Interviewer: The surface this antibody Fv covers is a patch of strands and loops, with a little helix, on a cyanobacterial GATA-type domain-containing protein.

The target sequence: MLVILQNEQLLSTEKVCNGCLMANHGGTPRWQKGKLGCGQCLGKSGQNQPMIYQCQMGFHLVNIE

The starting design: VH: QVQLVQSGAEVKKPGSSVKVSCKASGGTFGRNKVSWVRQAPGQGLEWMGWIAPAAGITNYAQKFQGRVIITADESSNTAYMELNSLKSEDTAVYYCAKHEVLYDSDNPDSFVTVPAIWGQGTMVTVSS VL: DIVLTQTPLSLPVSLGDQASISCRSSQSLLDIIGNDLFHWYLQKPGQSPKLLIYKVSNRLSGVPDRFSGSGSGTDFTLKISRVEAEDLGVYFCSQESIYGTYTFGAGTKLELK

Predicted starting complex, target first:
């Protein structure tokens, strides 16, 4: 699932995606098979580091399984 | 086009607090972040933090953590920055800046979100 | 924390000169996923900062094509091909971290000789 990366902490996307026109109708990120439909991939900083995404509202996201 | 109009200049004593307002006119903040950035006389720009008003989420620069409180009132299209325990080195012009999403014209998947629309600034002077 | 170091701090020019302003990052922005999160602002005397160039090299609408930005990793440059009076002021580089924080360079004052 996608979570917000902020101040080295992980935050729920609920407050951001609830009511967001770019999100799914249920207020979740448009995430399918590693692609963020409401944002972009920024990359990763190392081989064992998570991929970082950015939504169009400017939040940075990581996928945690 | 949205304009940001800030509250007027303030003179404060050391140890007091100041609360600066930033009102969106000709539109709203929407779902975009609003940053607060200060500039001491003759100095550069120093980012203090932002708020995402729709989500109620804030992010503060480490230097200001514990002294700054950024809030927003969506019904009035107004953001606020409160700085506590003022010192003389807090004398500065305080700016609000609304973030904008900027796209490549032929690629909507290529964008950036960046502080782009700035208020006129609010001078806060801290002196005995 | 990322430190942006601008050089020169003061750049005296004559109108019509080419000007070049450098910004160096304390860490490679490629290594911290911040290369596209690098921007330039201009603050004219008595005015608020204005966004000039975003994503290293993209001019904001209305910015003349005499302005160009370039760079990658640690070294970024803003060039003005022919300085005009309206270009005078202080130029700031900026970057956003992956944690959503911002920093600015100390500024470069472009001024007449």
């Amino acid at each position: 699932m996608l979570v917000i990366l902020q101040n080295e902490q992980l935050l729920s996307t609920e407050k951001v995606c609830n009511g967001c026109l770019m999100a799914n109708h249920g207020g979740t990120p448009r995430w399918q098979k590693g692609k963020l439909g409401c944002g972009q991939c920024l990359g990763k900083s190392g081989q064992n580091q998570p991929m970082i995404y950015q939504c169009q509202m400017g939040f940075h996201l990581v996928n945690i399984e | 086009q949205v304009q940001l109009v800030q509250s007027g200049a303030e003179v404060k004593k050391p140890g007091s607090s100041v609360k600066v307002s930033c009102k969106a006119s000709g539109g709203t903040f929407g779902r975009n972040k609003v940053s607060w950035v200060r500039q001491a006389p003759g100095q550069g720009l120093e980012w203090m933090g932002w708020i995402a008003p729709a989500a109620g989420i804030t992010n503060y620069a480490q230097k200001f953590q514990g002294r700054v409180i950024i809030t927003a009132d969506e019904s009035s299209n107004t953001a606020y920055m409160e700085l506590n325990s003022l010192k003389s080195e807090d004398t500065a012009v305080y700016y609000c800046a609304k973030h904008e999403v900027l796209y490549d014209s032929d690629n909507p998947d290529s964008f950036v979100t960046v502080p782009a629309i700035w208020g006129q600034g609010t001078m806060v002077t801290v002196s005995s | 924390d990322i430190v942006l170091t601008q050089t020169p701090l003061s750049l005296p020019v004559s109108l019509g000169d080419q000007a070049s302003i450098s910004c160096r990052s304390s860490q490679s922005l490629l290594d911290i996923i911040g290369n596209d999160l690098f921007h330039w602002y201009l603050q004219k005397p008595g005015q608020s900062p204005k966004l000039l160039i975003y994503k290293v090299s993209n001019r904001l609408s209305g910015v003349p094509d005499r302005f160009s930005g370039s760079g990658s990793g640690t070294d970024f440059t803003l060039k003005i091909s022919r300085v005009e009076a309206e270009d005078l002021g202080v130029y700031f580089c900026s970057q956003e971290s992956i944690y959503g924080t911002y920093t600015f360079g100390a500024g470069t004052k472009l001024e007449l000789k």

How do they meet?

Designer: The heavy chain surrounds target Phe59 and reaches Gln40 and Gln56, while the light chain meets Leu5, Asn7, Glu8 and His60. H: and L: mark the binder's heavy and light chains, each numbered sequentially; unprefixed residues are the target's. All structures and binding changes here are computed, not measured.

Interviewer: Should L:D31N/L:G100Q be considered a gain-of-binding variant?

Designer: Yes, it is predicted to gain binding, and becomes the parent, the best design so far. L:Gly100 only grazes His60, whereas glutamine lies against Phe59 and His60 and hydrogen-bonds to the Leu5 backbone. L:Asn31 adds a backbone hydrogen bond with Lys44. Either substitution could be responsible.

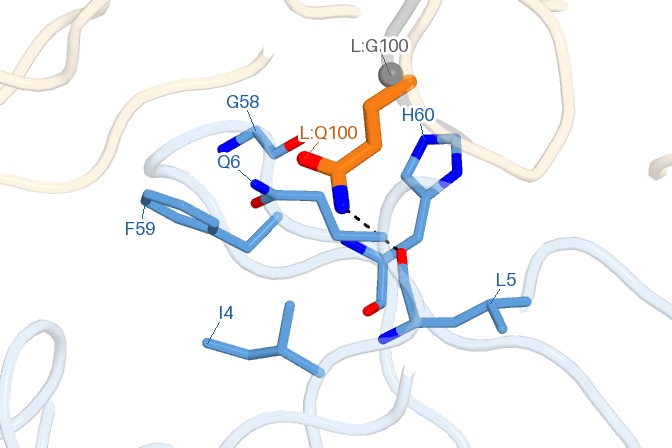
L:G100Q near Leu5, Phe59 and His60, with the old side chain gray, the new one orange and target residues blue. In every panel, a dashed line is a polar contact in that particular model; the text follows the consensus of the predictions, so the two can differ.

Interviewer: My colleague thinks H:F111L/L:Y99N binds more poorly than the parent. Do you agree?

Designer: Yes, it is predicted to bind far worse. In the parent, H:Phe111 rests on Gly39, Gln40, Cys55 and Gln56, and L:Tyr99 on Leu5, Asn7 and Glu8. The variant has no reliable pose, but losing both rings plausibly removes too much packing.

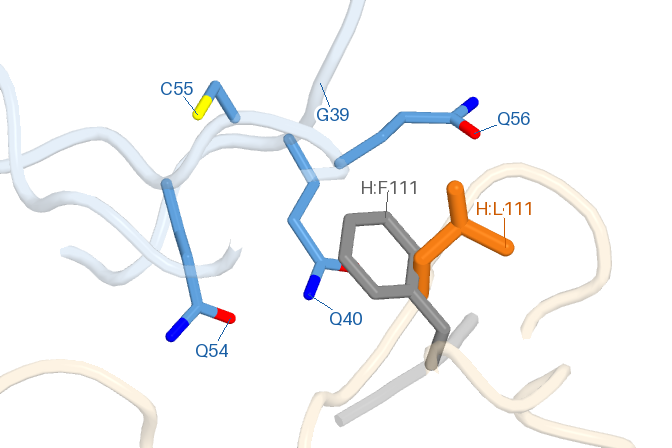
H:F111L beside Gly39, Gln40, Cys55 and Gln56.

Interviewer: Does H:I57M/L:N31D/L:I33L/L:D36S reduce affinity?

Designer: No, predicted affinity is about level, so the parent stays. H:Met57 keeps isoleucine's contact with Phe59 and adds Ile4 and Lys15, while the light chain gives up the Lys44 bond and its contacts with Leu42. Gains and losses may cancel.

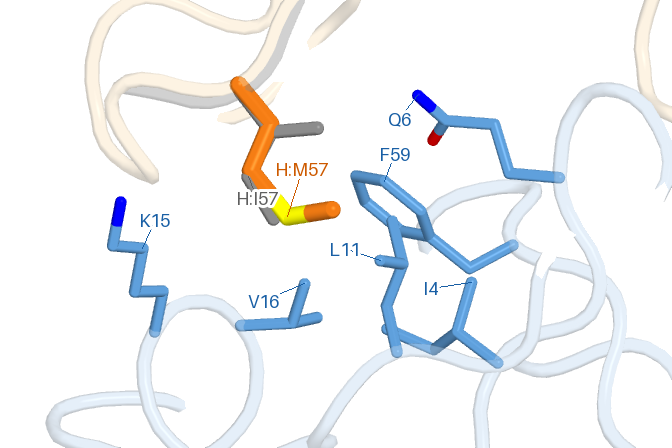
H:I57M near Ile4, Lys15 and Phe59.

Interviewer: Tell me if H:A52Y/H:T113V compromises binding.

Designer: It doesn't; predicted binding strengthens, and both substitutions carry forward. In CDR-H2, H:Ala52 touches only Phe59, while tyrosine also covers Val16 and Met57, a hydrophobic patch suited to a ring. H:Val113 sits on Gly58 as threonine does, minus the hydroxyl. Their shares aren't separable here.

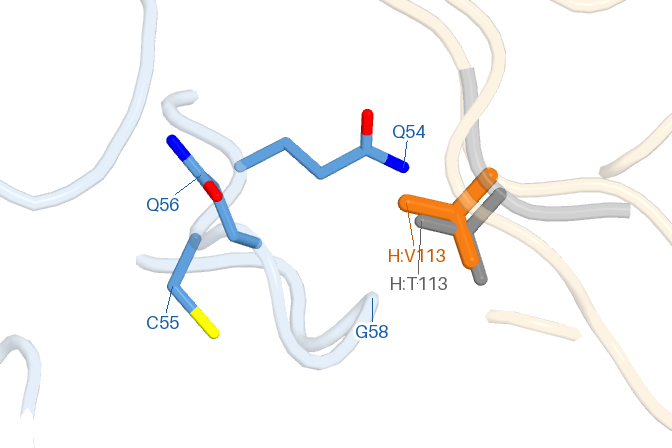
H:T113V beside Gln56 and Gly58.

Interviewer: Is H:Y52R worth synthesizing for tighter binding?

Designer: No, it is expected to bind far worse, and no dependable pose emerges. I infer that Val16, Met57 and Phe59, which accommodate the tyrosine, offer little to compensate for burying a charge.

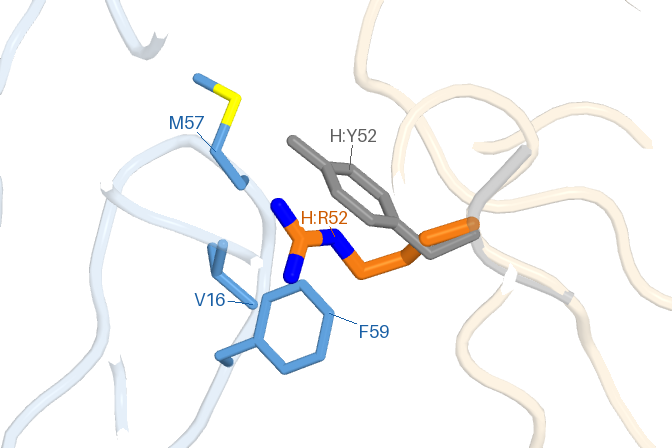
H:Y52R laid onto the parent's pose, near Val16, Met57 and Phe59.

Interviewer: Would you class H:A55P/H:F111Y as gaining binding?

Designer: No, it loses predicted binding. H:Pro55 touches Lys15 just as alanine does. H:Tyr111 gains a hydrogen bond to the Gln54 backbone but loses the packing on Gly39 and Cys55. The hydroxyl may displace the ring, though proline could also strain its loop.

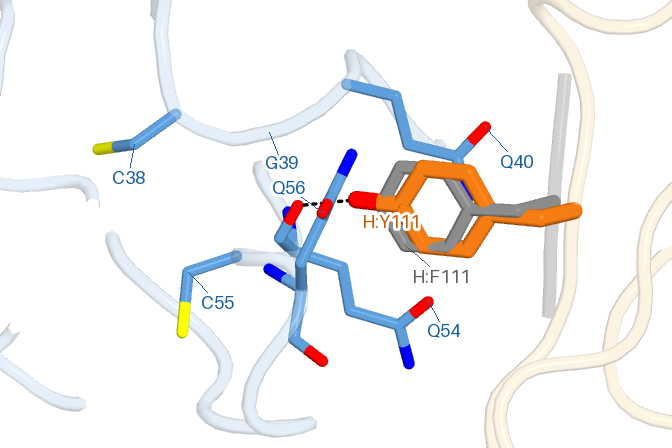
H:F111Y among Gly39, Gln40, Gln54, Cys55 and Gln56.

Interviewer: Is my colleague right that H:N32R binds more poorly than the parent?

Designer: No, it is predicted to bind more strongly and becomes the parent. The asparagine has no lasting contact, and arginine only brushes Gln56 and Met57. Neighbouring H:Arg31 leaves Met57 and gains a hydrogen bond to the Asn18 backbone, so the benefit may be indirect.

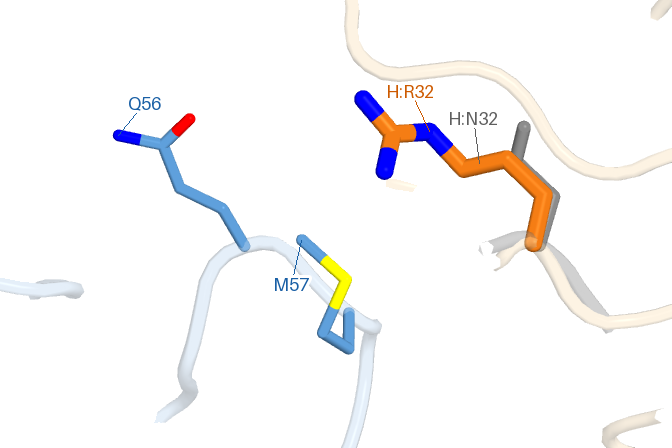
H:N32R near Gln56 and Met57.

Interviewer: Does H:V113N lower affinity?

Designer: Yes, it lowers predicted affinity. Asparagine keeps valine's contact with Gly58 and adds a hydrogen bond to the Gln56 backbone. That bond may not repay the cost of stripping water from an amide.

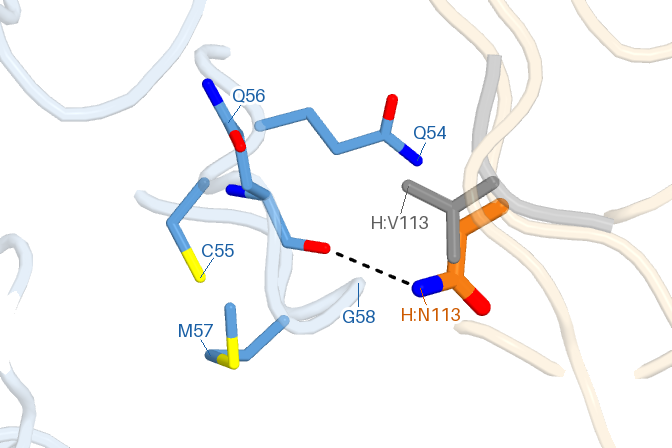
H:V113N beside Gln56, Met57 and Gly58.

Interviewer: Tell me whether H:N59Y/H:F111L compromises binding.

Designer: Yes, severely, in the prediction. H:Tyr59 keeps asparagine's contacts with Gln6 and Asn7 and adds a bond to the Asn7 backbone. H:Leu111 retains the backbone bond to Gln40 but no longer reaches Gly39, Gln54 or Cys55, and H:Tyr103 loses its bond to Gln56. I suspect the missing ring, although H:F111L isn't isolated.

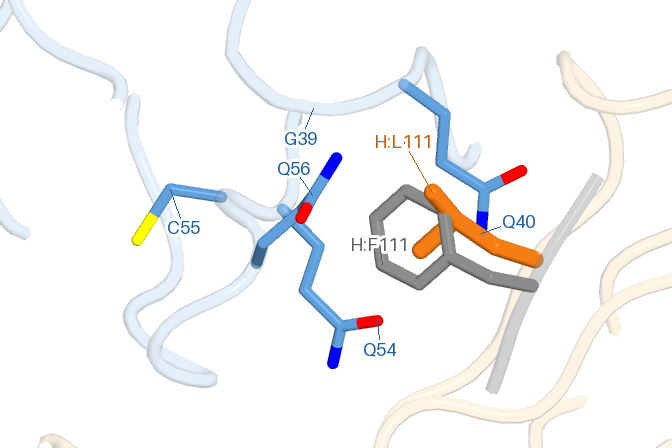
H:F111L near Gly39, Gln40, Gln54 and Cys55.

Interviewer: For tighter binding, is H:R31N/H:Y52A/H:P108G/L:I33L worth making?

Designer: No, its predicted binding is far weaker. H:Asn31 touches Met57 but lacks arginine's bonds to the Val16 and Asn18 backbones, and H:Ala52 keeps only Phe59. L:Leu33 trades Leu42 for Gly43. H:Gly108, like the proline, makes no stable contact, but might loosen CDR-H3. The losses at H:31 and H:52 are the likeliest causes.

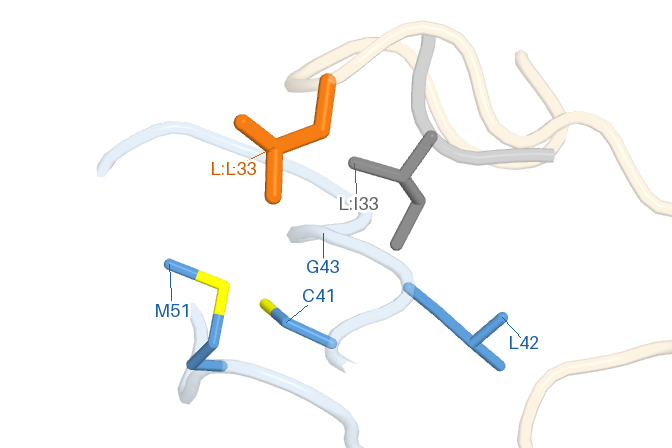
L:I33L near Leu42 and Gly43, with the old binder laid onto the new pose.

Interviewer: Should H:T58S/H:V101F/H:S105Y/H:V114A count as a gain-of-binding variant?

Designer: Yes, the prediction is a gain, and this becomes the parent. H:Phe101 packs against Gln56, which valine hardly reaches. H:Ser58 preserves the backbone bond to Gln6, while H:105 and H:114 lack steady contacts before and after. Elsewhere, H:Arg32 settles on Met57, L:Ile33 on Ser45 and L:Asp36 on Leu42, though H:Tyr103 loses its Gln56 bond. The new ring may help, but can't take sole credit.

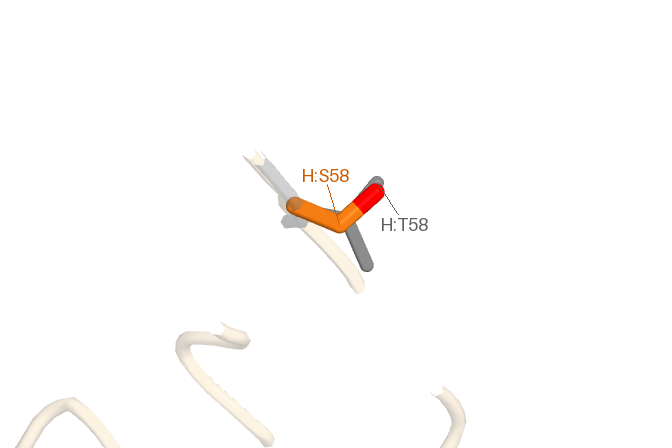
H:T58S, with no target residue close enough to be drawn.

Interviewer: My colleague expects L:I32N to bind more poorly than the parent. Your opinion?

Designer: No, predicted binding is comparable, and the parent stands. The isoleucine only skims Leu42 and Gly43, and asparagine makes no lasting contact, so there is probably little to lose.

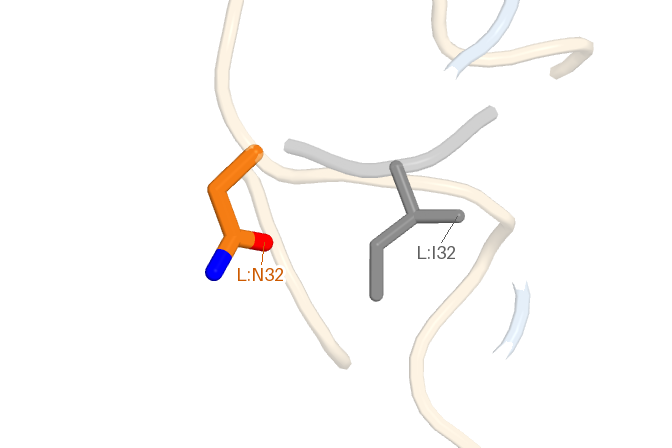
L:I32N, with the old binder laid onto the new pose and no target residue close enough to be drawn.

Interviewer: Does H:S58N/H:F111Y/H:V113L/L:Y99R reduce affinity?

Designer: Yes, predicted affinity drops sharply. H:Tyr111 again swaps packing on Gly39 and Cys55 for a bond to the Gln54 backbone. L:Arg99 forms a salt bridge with Glu8 but abandons Leu5 and Gln6. H:Leu113 spreads from Gly58 onto Gln56 and Met57, possibly crowding them, while H:Asn58 keeps the Gln6 bond. The new polar contacts apparently don't offset the combined disruption.

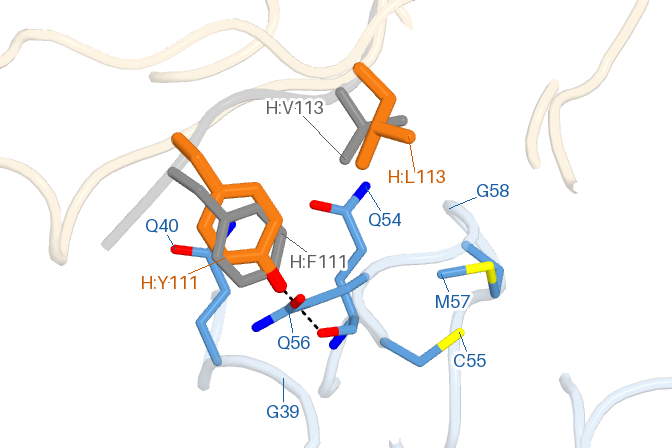
H:F111Y/H:V113L near Gly39, Gln40, Cys55, Gln56 and Gly58.

Interviewer: Tell me if L:L37D/L:K55F compromises binding.

Designer: Yes, modelled binding weakens. L:Leu37 packs against His60, which aspartate scarcely meets, and L:55 only grazes Gln40 as either residue. The light chain also loses its packing on Leu42 and Ser45. Removing the nonpolar support for His60 is a plausible cause.

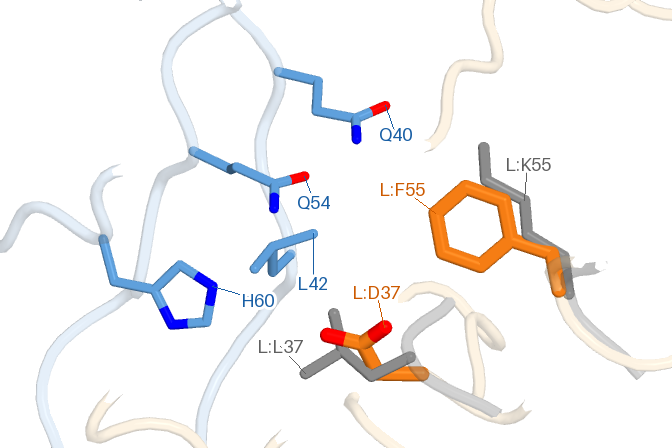
L:L37D/L:K55F near Gln40, Leu42 and His60.

Interviewer: Is L:Y99F worth synthesizing if I want tighter binding?

Designer: Probably not; predicted binding looks unchanged, so the tyrosine stays. Phenylalanine loses Gln6 but still covers Leu5, Asn7 and Glu8, suggesting that the hydroxyl is dispensable.

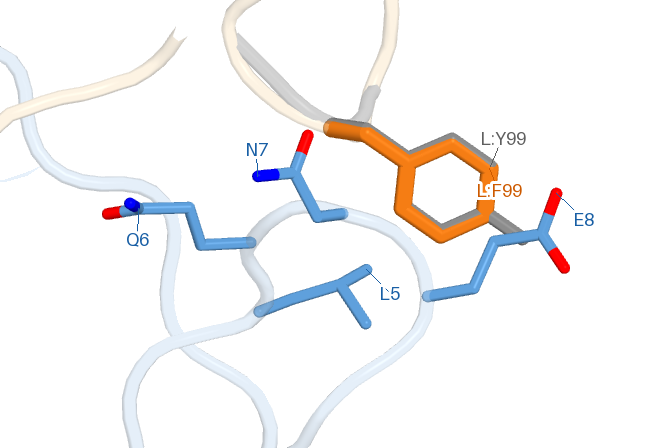
L:Y99F beside Leu5, Gln6, Asn7 and Glu8.

Interviewer: Which design is best overall?

Designer: The one carrying H:N32R/H:A52Y/H:T58S/H:V101F/H:S105Y/H:T113V/H:V114A/L:D31N/L:G100Q. It is predicted to bind far better than the start, with a confidently modelled interface.

Its sequence: VH: QVQLVQSGAEVKKPGSSVKVSCKASGGTFGRRKVSWVRQAPGQGLEWMGWIYPAAGISNYAQKFQGRVIITADESSNTAYMELNSLKSEDTAVYYCAKHEFLYDYDNPDSFVVAPAIWGQGTMVTVSS VL: DIVLTQTPLSLPVSLGDQASISCRSSQSLLNIIGNDLFHWYLQKPGQSPKLLIYKVSNRLSGVPDRFSGSGSGTDFTLKISRVEAEDLGVYFCSQESIYQTYTFGAGTKLELK

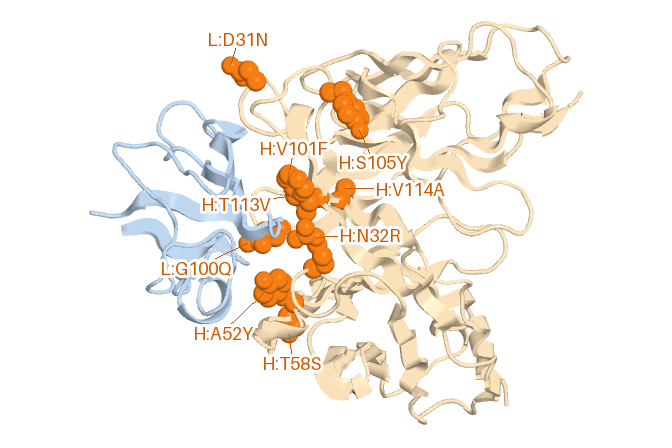
The whole final complex, with the target pale blue, the binder pale orange and side chains that differ from the start as orange spheres.

Interviewer: What does this target want from a binder?

Designer: The predictions favor well-fitted rings: tyrosine at H:52 over Val16, Met57 and Phe59, phenylalanine at H:111 against Gly39 and Cys55, and either at L:99 beside Leu5. They favor valine at H:113 on Gly58 and arginine at H:32 near Met57.

With less certainty, since these changed only alongside other positions, they support H:Phe101 on Gln56, L:Leu37 on His60, and long polar side chains that reach the target's backbone, namely H:Arg31 and L:Gln100.

They argue against arginine at H:52 and asparagine at H:113, and every variant replacing H:Phe111 fares worse, though always with other substitutions. Avoid trading close nonpolar packing for an extra hydrogen bond or salt bridge.